Tuning a minibinder against a GIY-YIG nuclease family protein

The target is a GIY-YIG nuclease family protein from Verrucomicrobiota.

Target sequence: MRNVHVWKTVGEDGEKREARAERFGGRWRFQAKRRSEAAWTYYDAPSVEDLEALRDILWRKYQRKRLPWDDVADLDRMLEERRLQDQPPTAAPDAPDAP

Starting minibinder, 81 residues: GNITVSKIYRKGDRLYAYAKVDDRYFEAIFYAKTKSLTVKEIAEDKYPKKGYEYEDEIFAGYTENEIWDIVEEEIERIENA

Predicted structure:
């Protein structure tokens, strides 16, 4: 069973693009394409904007009873990890254990 | 408010969605050719209790959230009429 979520975005060149995310095996796979193109291309490193867009989609689908809270919580965790990754190093370590 | 969606499906150039708000039931139909939406209140026996999975797509240039923004506004208008 495939859970695919799609949104509109704009590339660095100002060209309209479509982005989509699929949850597969406990991971998120991200794809994008220009609106004029037929083929989707995978990419490894979603931006913060991608994660925020996906989280909004998941939250609204959850509110409408179409997916479990776990999907939304997963994105909250990913965004928190990205925020900590962007912080300067500190003298007070607070690193959670990674599985 | 709290909208529950039981079913969304595409049939040709139309997207059908069924929603429940409290004890009221609604059918929304988005027409790709005219980029227009109709929403009407329906009887409970016309509301599908069993949905099917629908892969998210951009339909006629609209995301699902864009369509639902319009559907929710129309449901509120119907509720307040």
């Amino acid at each position: 069973m495939r859970n695919v979520h799609v949104w509109k975005t704009v590339g660095e060149d100002g060209e309209k693009r479509e982005a989509r995310a699929e949850r597969f095996g406990g991971r998120w796979r991200f794809q994008a394409k220009r609106r004029s193109e037929a083929a989707w291309t995978y990419y490894d490193a979603p931006s913060v904007e991608d994660l925020e867009a996906l989280r909004d989609i998941l939250w609204r689908k959850y509110q409408r009873k179409r997916l479990p809270w776990d999907d939304v919580a997963d994105l909250d965790r990913m965004l928190e990890e990205r925020r900590l990754q962007d912080q300067p190093p500190t003298a007070a370590p607070d690193a959670p254990d990674a599985p | 408010g709290n909208i529950t969606v039981s079913k969304i499906y595409r049939k040709g150039d139309r997207l059908y969605a069924y929603a429940k708000v409290d004890d009221r039931y609604f059918e929304a139909i988005f027409y790709a050719k005219t980029k227009s939406l109709t929403v009407k209140e329906i009887a409970e026996d016309k509301y599908p209790k069993k949905g099917y999975e629908y892969e998210d797509e951009i339909f006629a240039g609209y995301t699902e959230n864009e369509i639902w923004d319009i559907v929710e506004e129309e449901i509120e208008r119907i509720e307040n009429a």

No measurements stand behind the structures or binding outcomes here; all are computed predictions.

Trial 1. Is the E53F/G61W variant of the starting design worth pursuing for binding?

Result: No, it is predicted to bind far worse. In the starting binder, loop residue E53 grazes target R2, and the backbone of loop residue G61 hydrogen-bonds to target K8. The variant cannot be placed reliably. Tryptophan may strain a loop suited to glycine, but either mutation could be responsible.

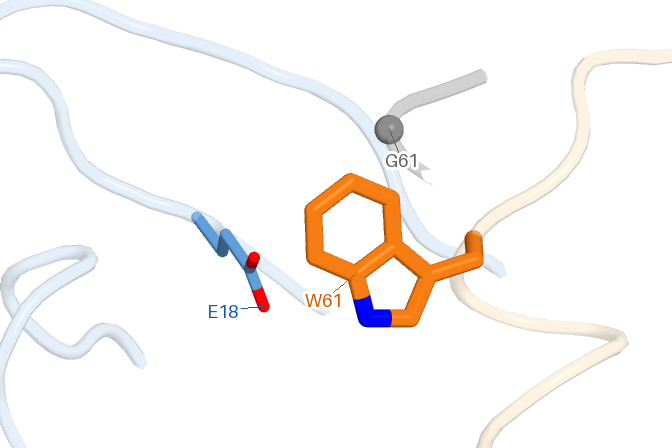
G61W overlaid on the earlier pose near target E18, with the old residue gray, the new one orange and the target blue. These views use one predicted model apiece and draw its polar contacts as dashes; the discussion ignores those that don't recur across predictions.

Trial 2. Can T63G out-bind the current lead, still the starting design?

Result: No, its predicted binding falls far short. The binder's loop residue T63 rests against target K8, and with glycine no dependable complex emerges. Removing the side chain probably costs that packing and may loosen the loop.

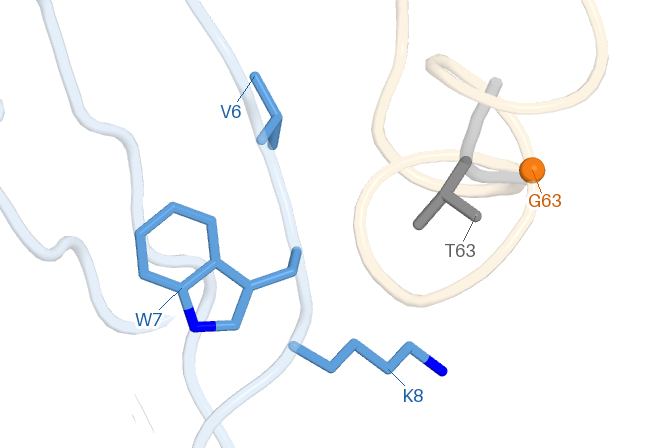
T63G with target V6, W7 and K8.

Trial 3. For binding to the target, is I3T/E53Y an upgrade or a downgrade?

Result: A large predicted downgrade. Binder loop residue I3 only brushes target Q63 and R64, as E53 does target R2, yet the variant's placement becomes uncertain. Such light contacts do not explain the loss.

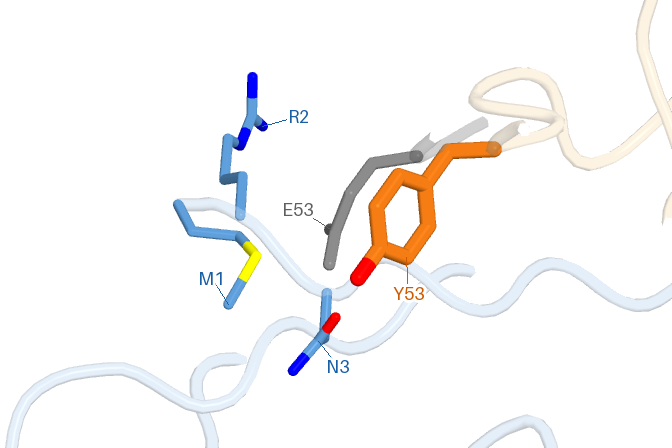
E53Y overlaid on the earlier pose, with target M1, R2 and N3.

Trial 4. Is V5W/D56V worth pursuing?

Result: No, modelled binding is far worse. Binder V5, on the first strand, hardly reaches target R64. The binder's loop residue D56 does much more: it packs against target H5 and V6, hydrogen-bonds to the V6 backbone and forms a salt bridge with K61. Valine can make neither polar contact, which may be why no clear binding mode remains, though V5W could contribute.

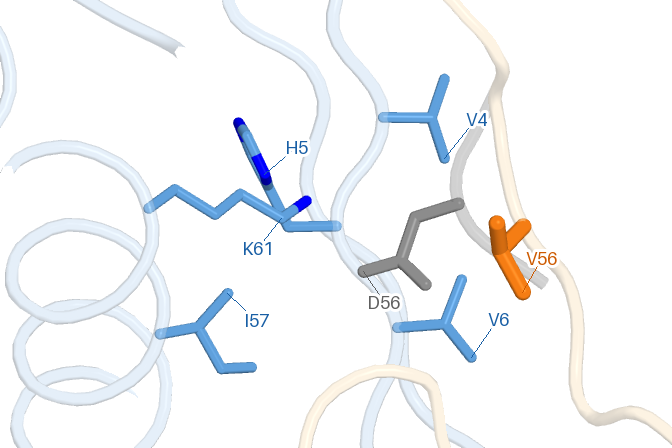
D56V overlaid on the earlier pose, with target H5, V6 and K61.

Trial 5. Can D56W out-bind the current lead?

Result: No, it is predicted to fall far short. Changing binder D56 alone is enough to leave the complex unresolved. A bulky, neutral ring presumably cannot replace a small carboxylate that engages both the target's V6 backbone and K61.

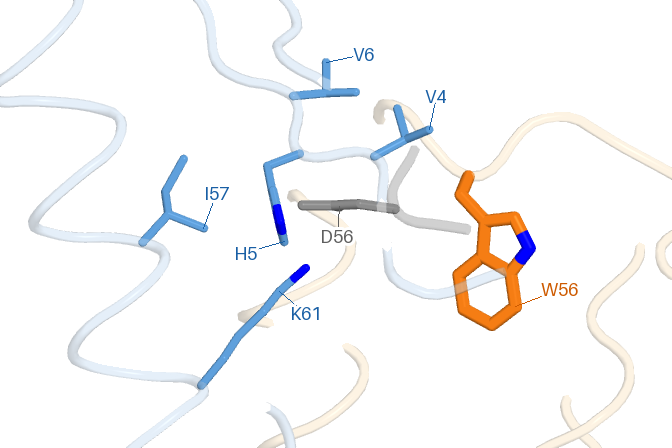
D56W with target H5, V6 and K61.

Trial 6. Is D45S/I58T an upgrade or a downgrade?

Result: A steep downgrade in computed binding. Of these binder loop residues, D45 has no lasting target contact, while I58 lies against target V6 and E18. The variant has no reliable fit. The smaller, more polar threonine is the likelier cause, although it is not tested alone.

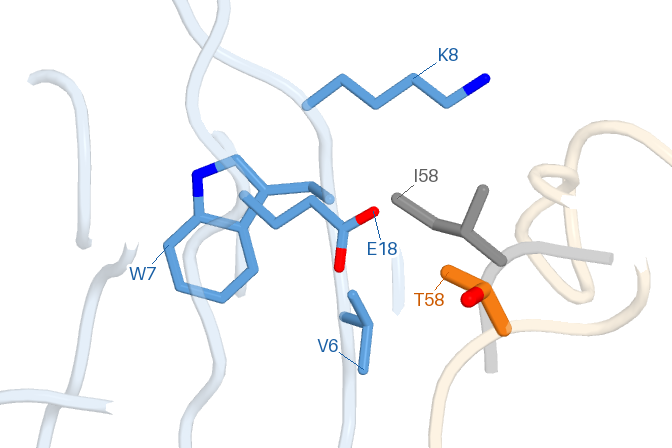
I58T with target V6, W7, K8 and E18.

Trial 7. Is W68E worth pursuing for binding?

Result: No, it is expected to bind far worse. W68, on the binder's first helix, leans on target R64, and the glutamate variant cannot be positioned with confidence. Arginine often packs well against a broad aromatic ring, and opposite charge is apparently no substitute here.

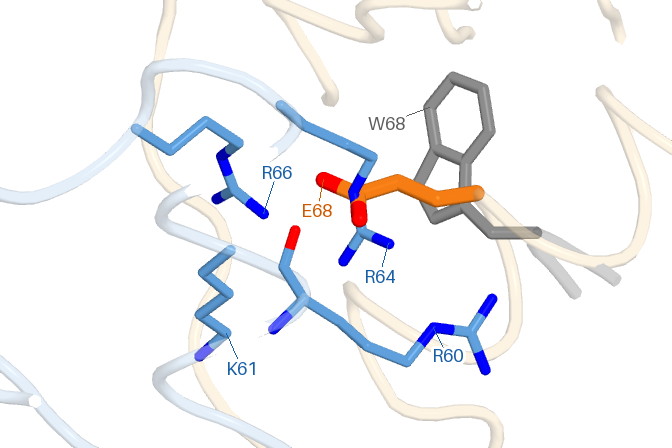
W68E overlaid on the earlier pose, with target R60, K61, R64 and R66.

Trial 8. Can N65K out-bind the current lead?

Result: No, it falls far short in the prediction. The binder's helix residue N65 packs against target R60 and hydrogen-bonds to R64. Lysine would bring positive charge beside both arginines, and repulsion plausibly explains why no convincing complex forms.

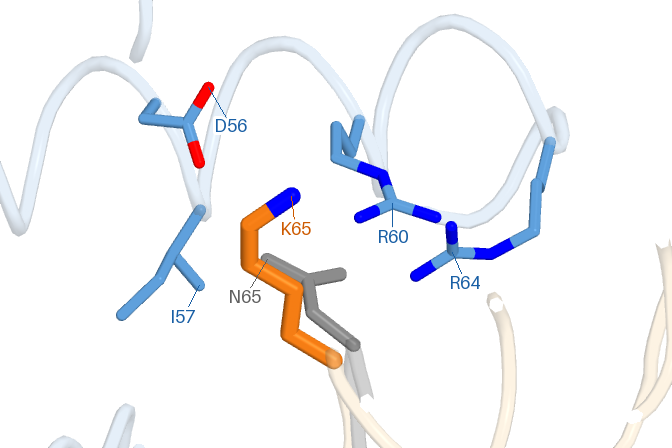
N65K overlaid on the earlier pose, with target I57, R60 and R64.

Trial 9. For binding, is V5Y/I8E an upgrade or a downgrade?

Result: A predicted upgrade, and it becomes the current lead. Both mutations sit on the binder's first strand. Where I8 only skims target R66, E8 forms a salt bridge with it. Binder Y5 stays peripheral, lightly touching target K65 as well as R64. The bridge may help, but the two mutations share the credit.

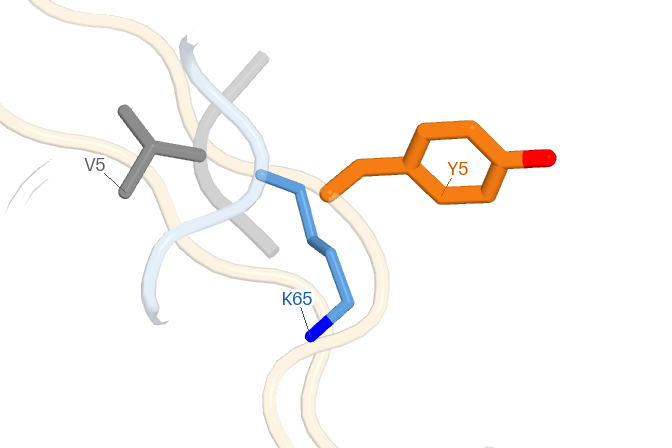
V5Y near target K65, with the old binder overlaid on the new pose.

Trial 10. Is Y54Q/D56E worth pursuing?

Result: No, predicted binding is far worse. In the current lead, loop residue Y54 shares a backbone-to-backbone hydrogen bond with target M1, and binder D56 holds target H5, V6 and K61. The variant has no trustworthy placement. Glutamate keeps the charge but may be too long for this site, although Y54Q clouds that inference.

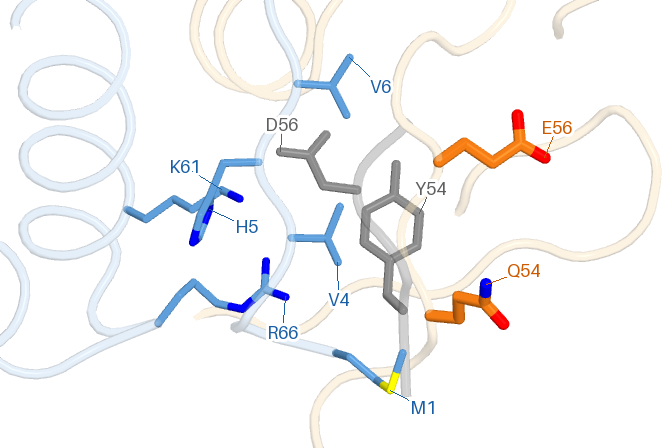
Y54Q/D56E overlaid on the earlier pose, with target M1, H5, V6, K61 and R66.

Trial 11. Can Y5D out-bind the current lead?

Result: Yes, it is predicted to, and D5 is carried forward with E8. Like tyrosine, aspartate only grazes target R64 and K65, while elsewhere binder E72 gains a salt bridge with target R60. Direct contacts at the mutated position explain little, but negative charge may suit this basic surface even at a distance.

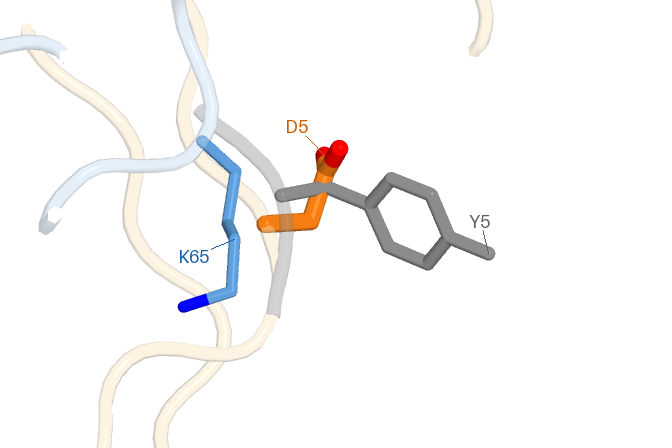
Y5D with target K65.

Trial 12. Is W68K an upgrade or a downgrade?

Result: A large downgrade in modelled binding. The binder gives up the ring that covers target R64, and its position becomes uncertain. With both glutamate and lysine faring badly, tryptophan's broad packing surface seems to be what matters.

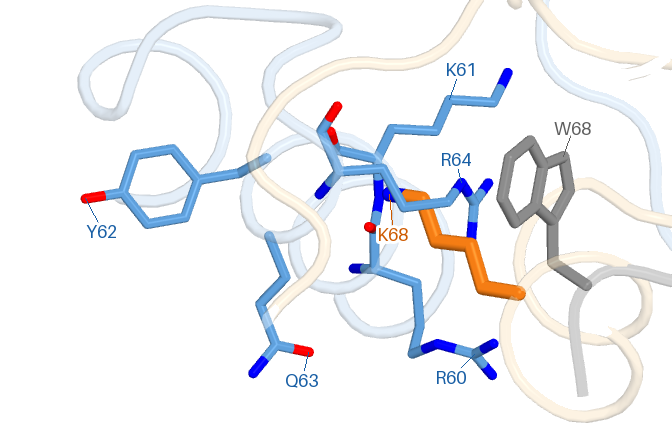
W68K overlaid on the earlier pose, with target R60, Q63 and R64.

Trial 13. Is E8Q/E64F worth pursuing for binding?

Result: No, it is computed to bind far worse. Binder Q8 still lies against target R66 but loses the salt bridge. On the binder's helix, E64 bridges target R64 and R66, whereas F64 makes no stable contact. Binder E72 also switches from target R60 to R64. Removing two acids from this basic patch probably drives the loss, in unknown shares.

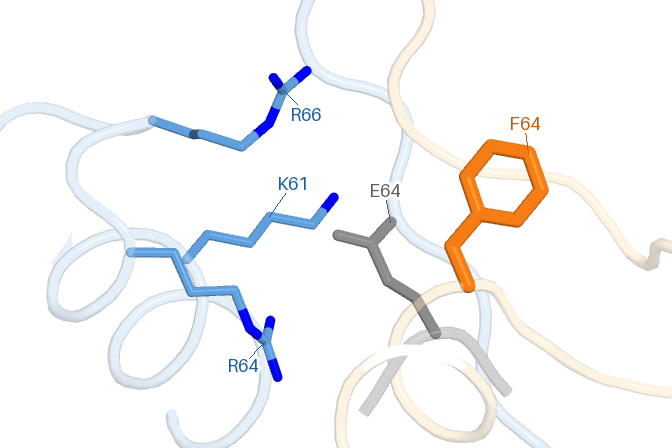
E64F with target K61, R64 and R66.

Trial 14. Can Y54E out-bind the current lead?

Result: No, it roughly ties in predicted binding, so Y54 stays. Binder E54 loses the backbone bond to target M1 and finds no steady partner. Binder E55 and E66 gain packing against target V4 and K8 respectively, while binder I58 slips off K8. These shifts may cancel, and the M1 bond appears dispensable.

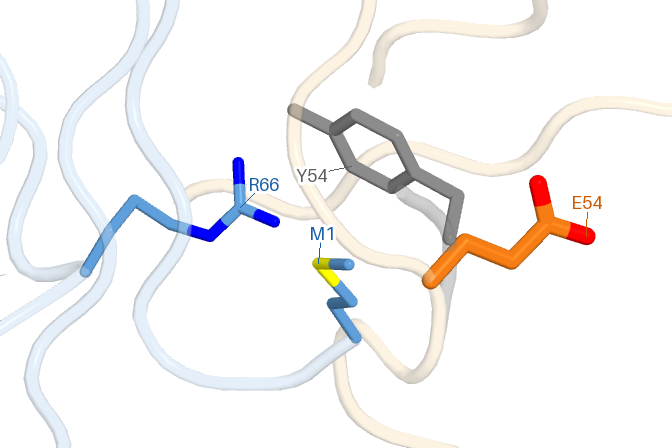
Y54E with target M1 and R66.

Trial 15. For binding to the target, is E64L an upgrade or a downgrade?

Result: A large predicted downgrade. Leucine cannot reproduce the salt bridges from binder E64 to target R64 and R66, and no well-defined complex results. This single mutation suggests that losing the same acid could account for much of the E8Q/E64F outcome.

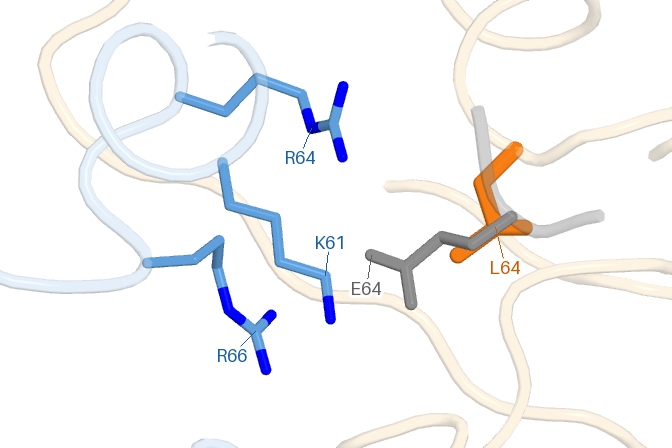
E64L with target K61, R64 and R66.

Trial 16. Is I3Y/G61Y worth pursuing?

Result: No, expected binding is far worse. Both loop positions keep their contacts: binder Y3 packs against target R64 with a backbone hydrogen bond to K65, and the backbone of binder Y61 still bonds to target K8. Elsewhere, binder D56 loses its bond to the target's V6 backbone, I58 its packing against target K8, and N65 its bond to target R64. New contacts from binder N65 to target I57 and binder E72 to target R64 apparently do not compensate. Added bulk at either position may displace the rest of the interface.

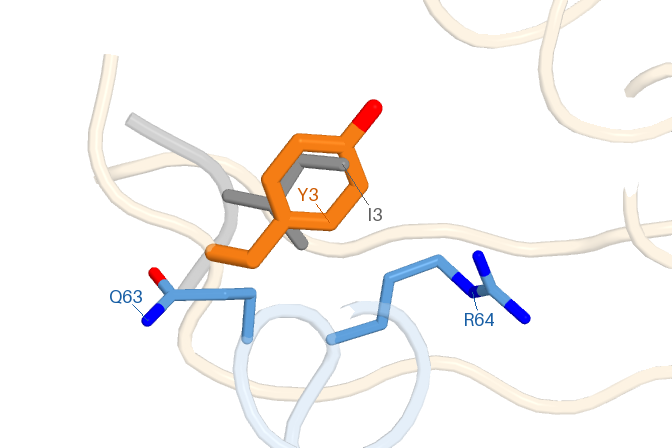
I3Y with target Q63 and R64.

Trial 17. Can E8I/N65D out-bind the current lead?

Result: Yes, in the prediction it can, and both mutations are kept. Binder D65 forms salt bridges with target R60 and R64, where asparagine offers only packing and a hydrogen bond, and it packs against target I57 as well as R60. The restored binder I8 trades the salt bridge with target R66 for packing. Binder T63 and E66 gain packing against target V6 and K8 respectively, and binder D69 gains a bridge to target R64. Meanwhile, target R64 loses its bridge to binder E64 and its packing with S6, and binder I58 leaves target K8. An acid beside two arginines is an appealing explanation, consistent with N65K, but N65D is not tested alone.

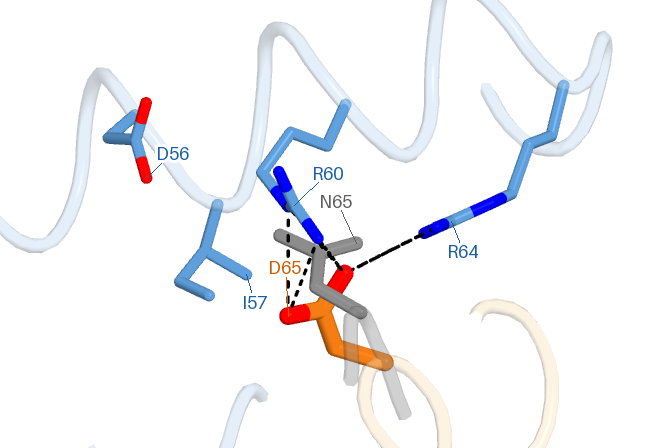
N65D with target I57, R60 and R64.

That variant is the best of the series. It differs from the start by V5D/N65D and is predicted to bind far better.

Final sequence: GNITDSKIYRKGDRLYAYAKVDDRYFEAIFYAKTKSLTVKEIAEDKYPKKGYEYEDEIFAGYTEDEIWDIVEEEIERIENA

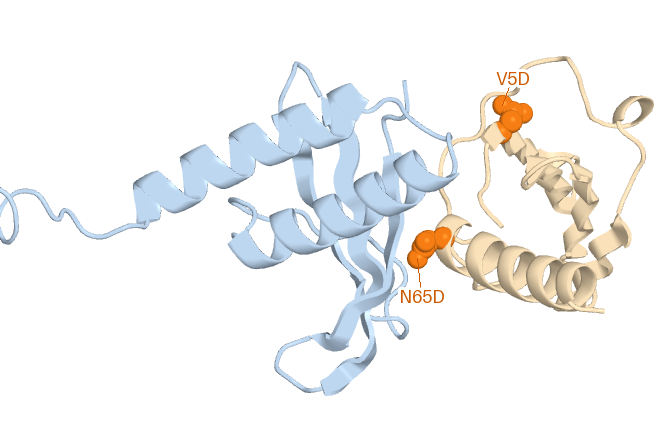
The final complex, with the target pale blue, the binder pale orange and the V5D/N65D side chains as orange spheres.

The predictions favor a binder that meets the target's basic R60, K61, R64 and R66 with an acidic helix face. Binder E64, D65, D69 and E72 supply the salt bridges, with E64 supported by a single mutation, and D5 adds negative charge at the edge. Binder position 68 favors tryptophan against target R64 over either charge tried. Position 8 appears in improved designs as both glutamate and isoleucine, and position 54 tolerates glutamate.

Along the target's strand from H5 to K8, the predictions favor a binder loop with a short acid at 56 and threonine at 63, and, on evidence from paired mutations only, isoleucine at 58 and glycine at 61. They argue against adding bulky rings at binder positions 56 or 61, removing the side chain at 63, making 64 hydrophobic, or placing positive charge at 65.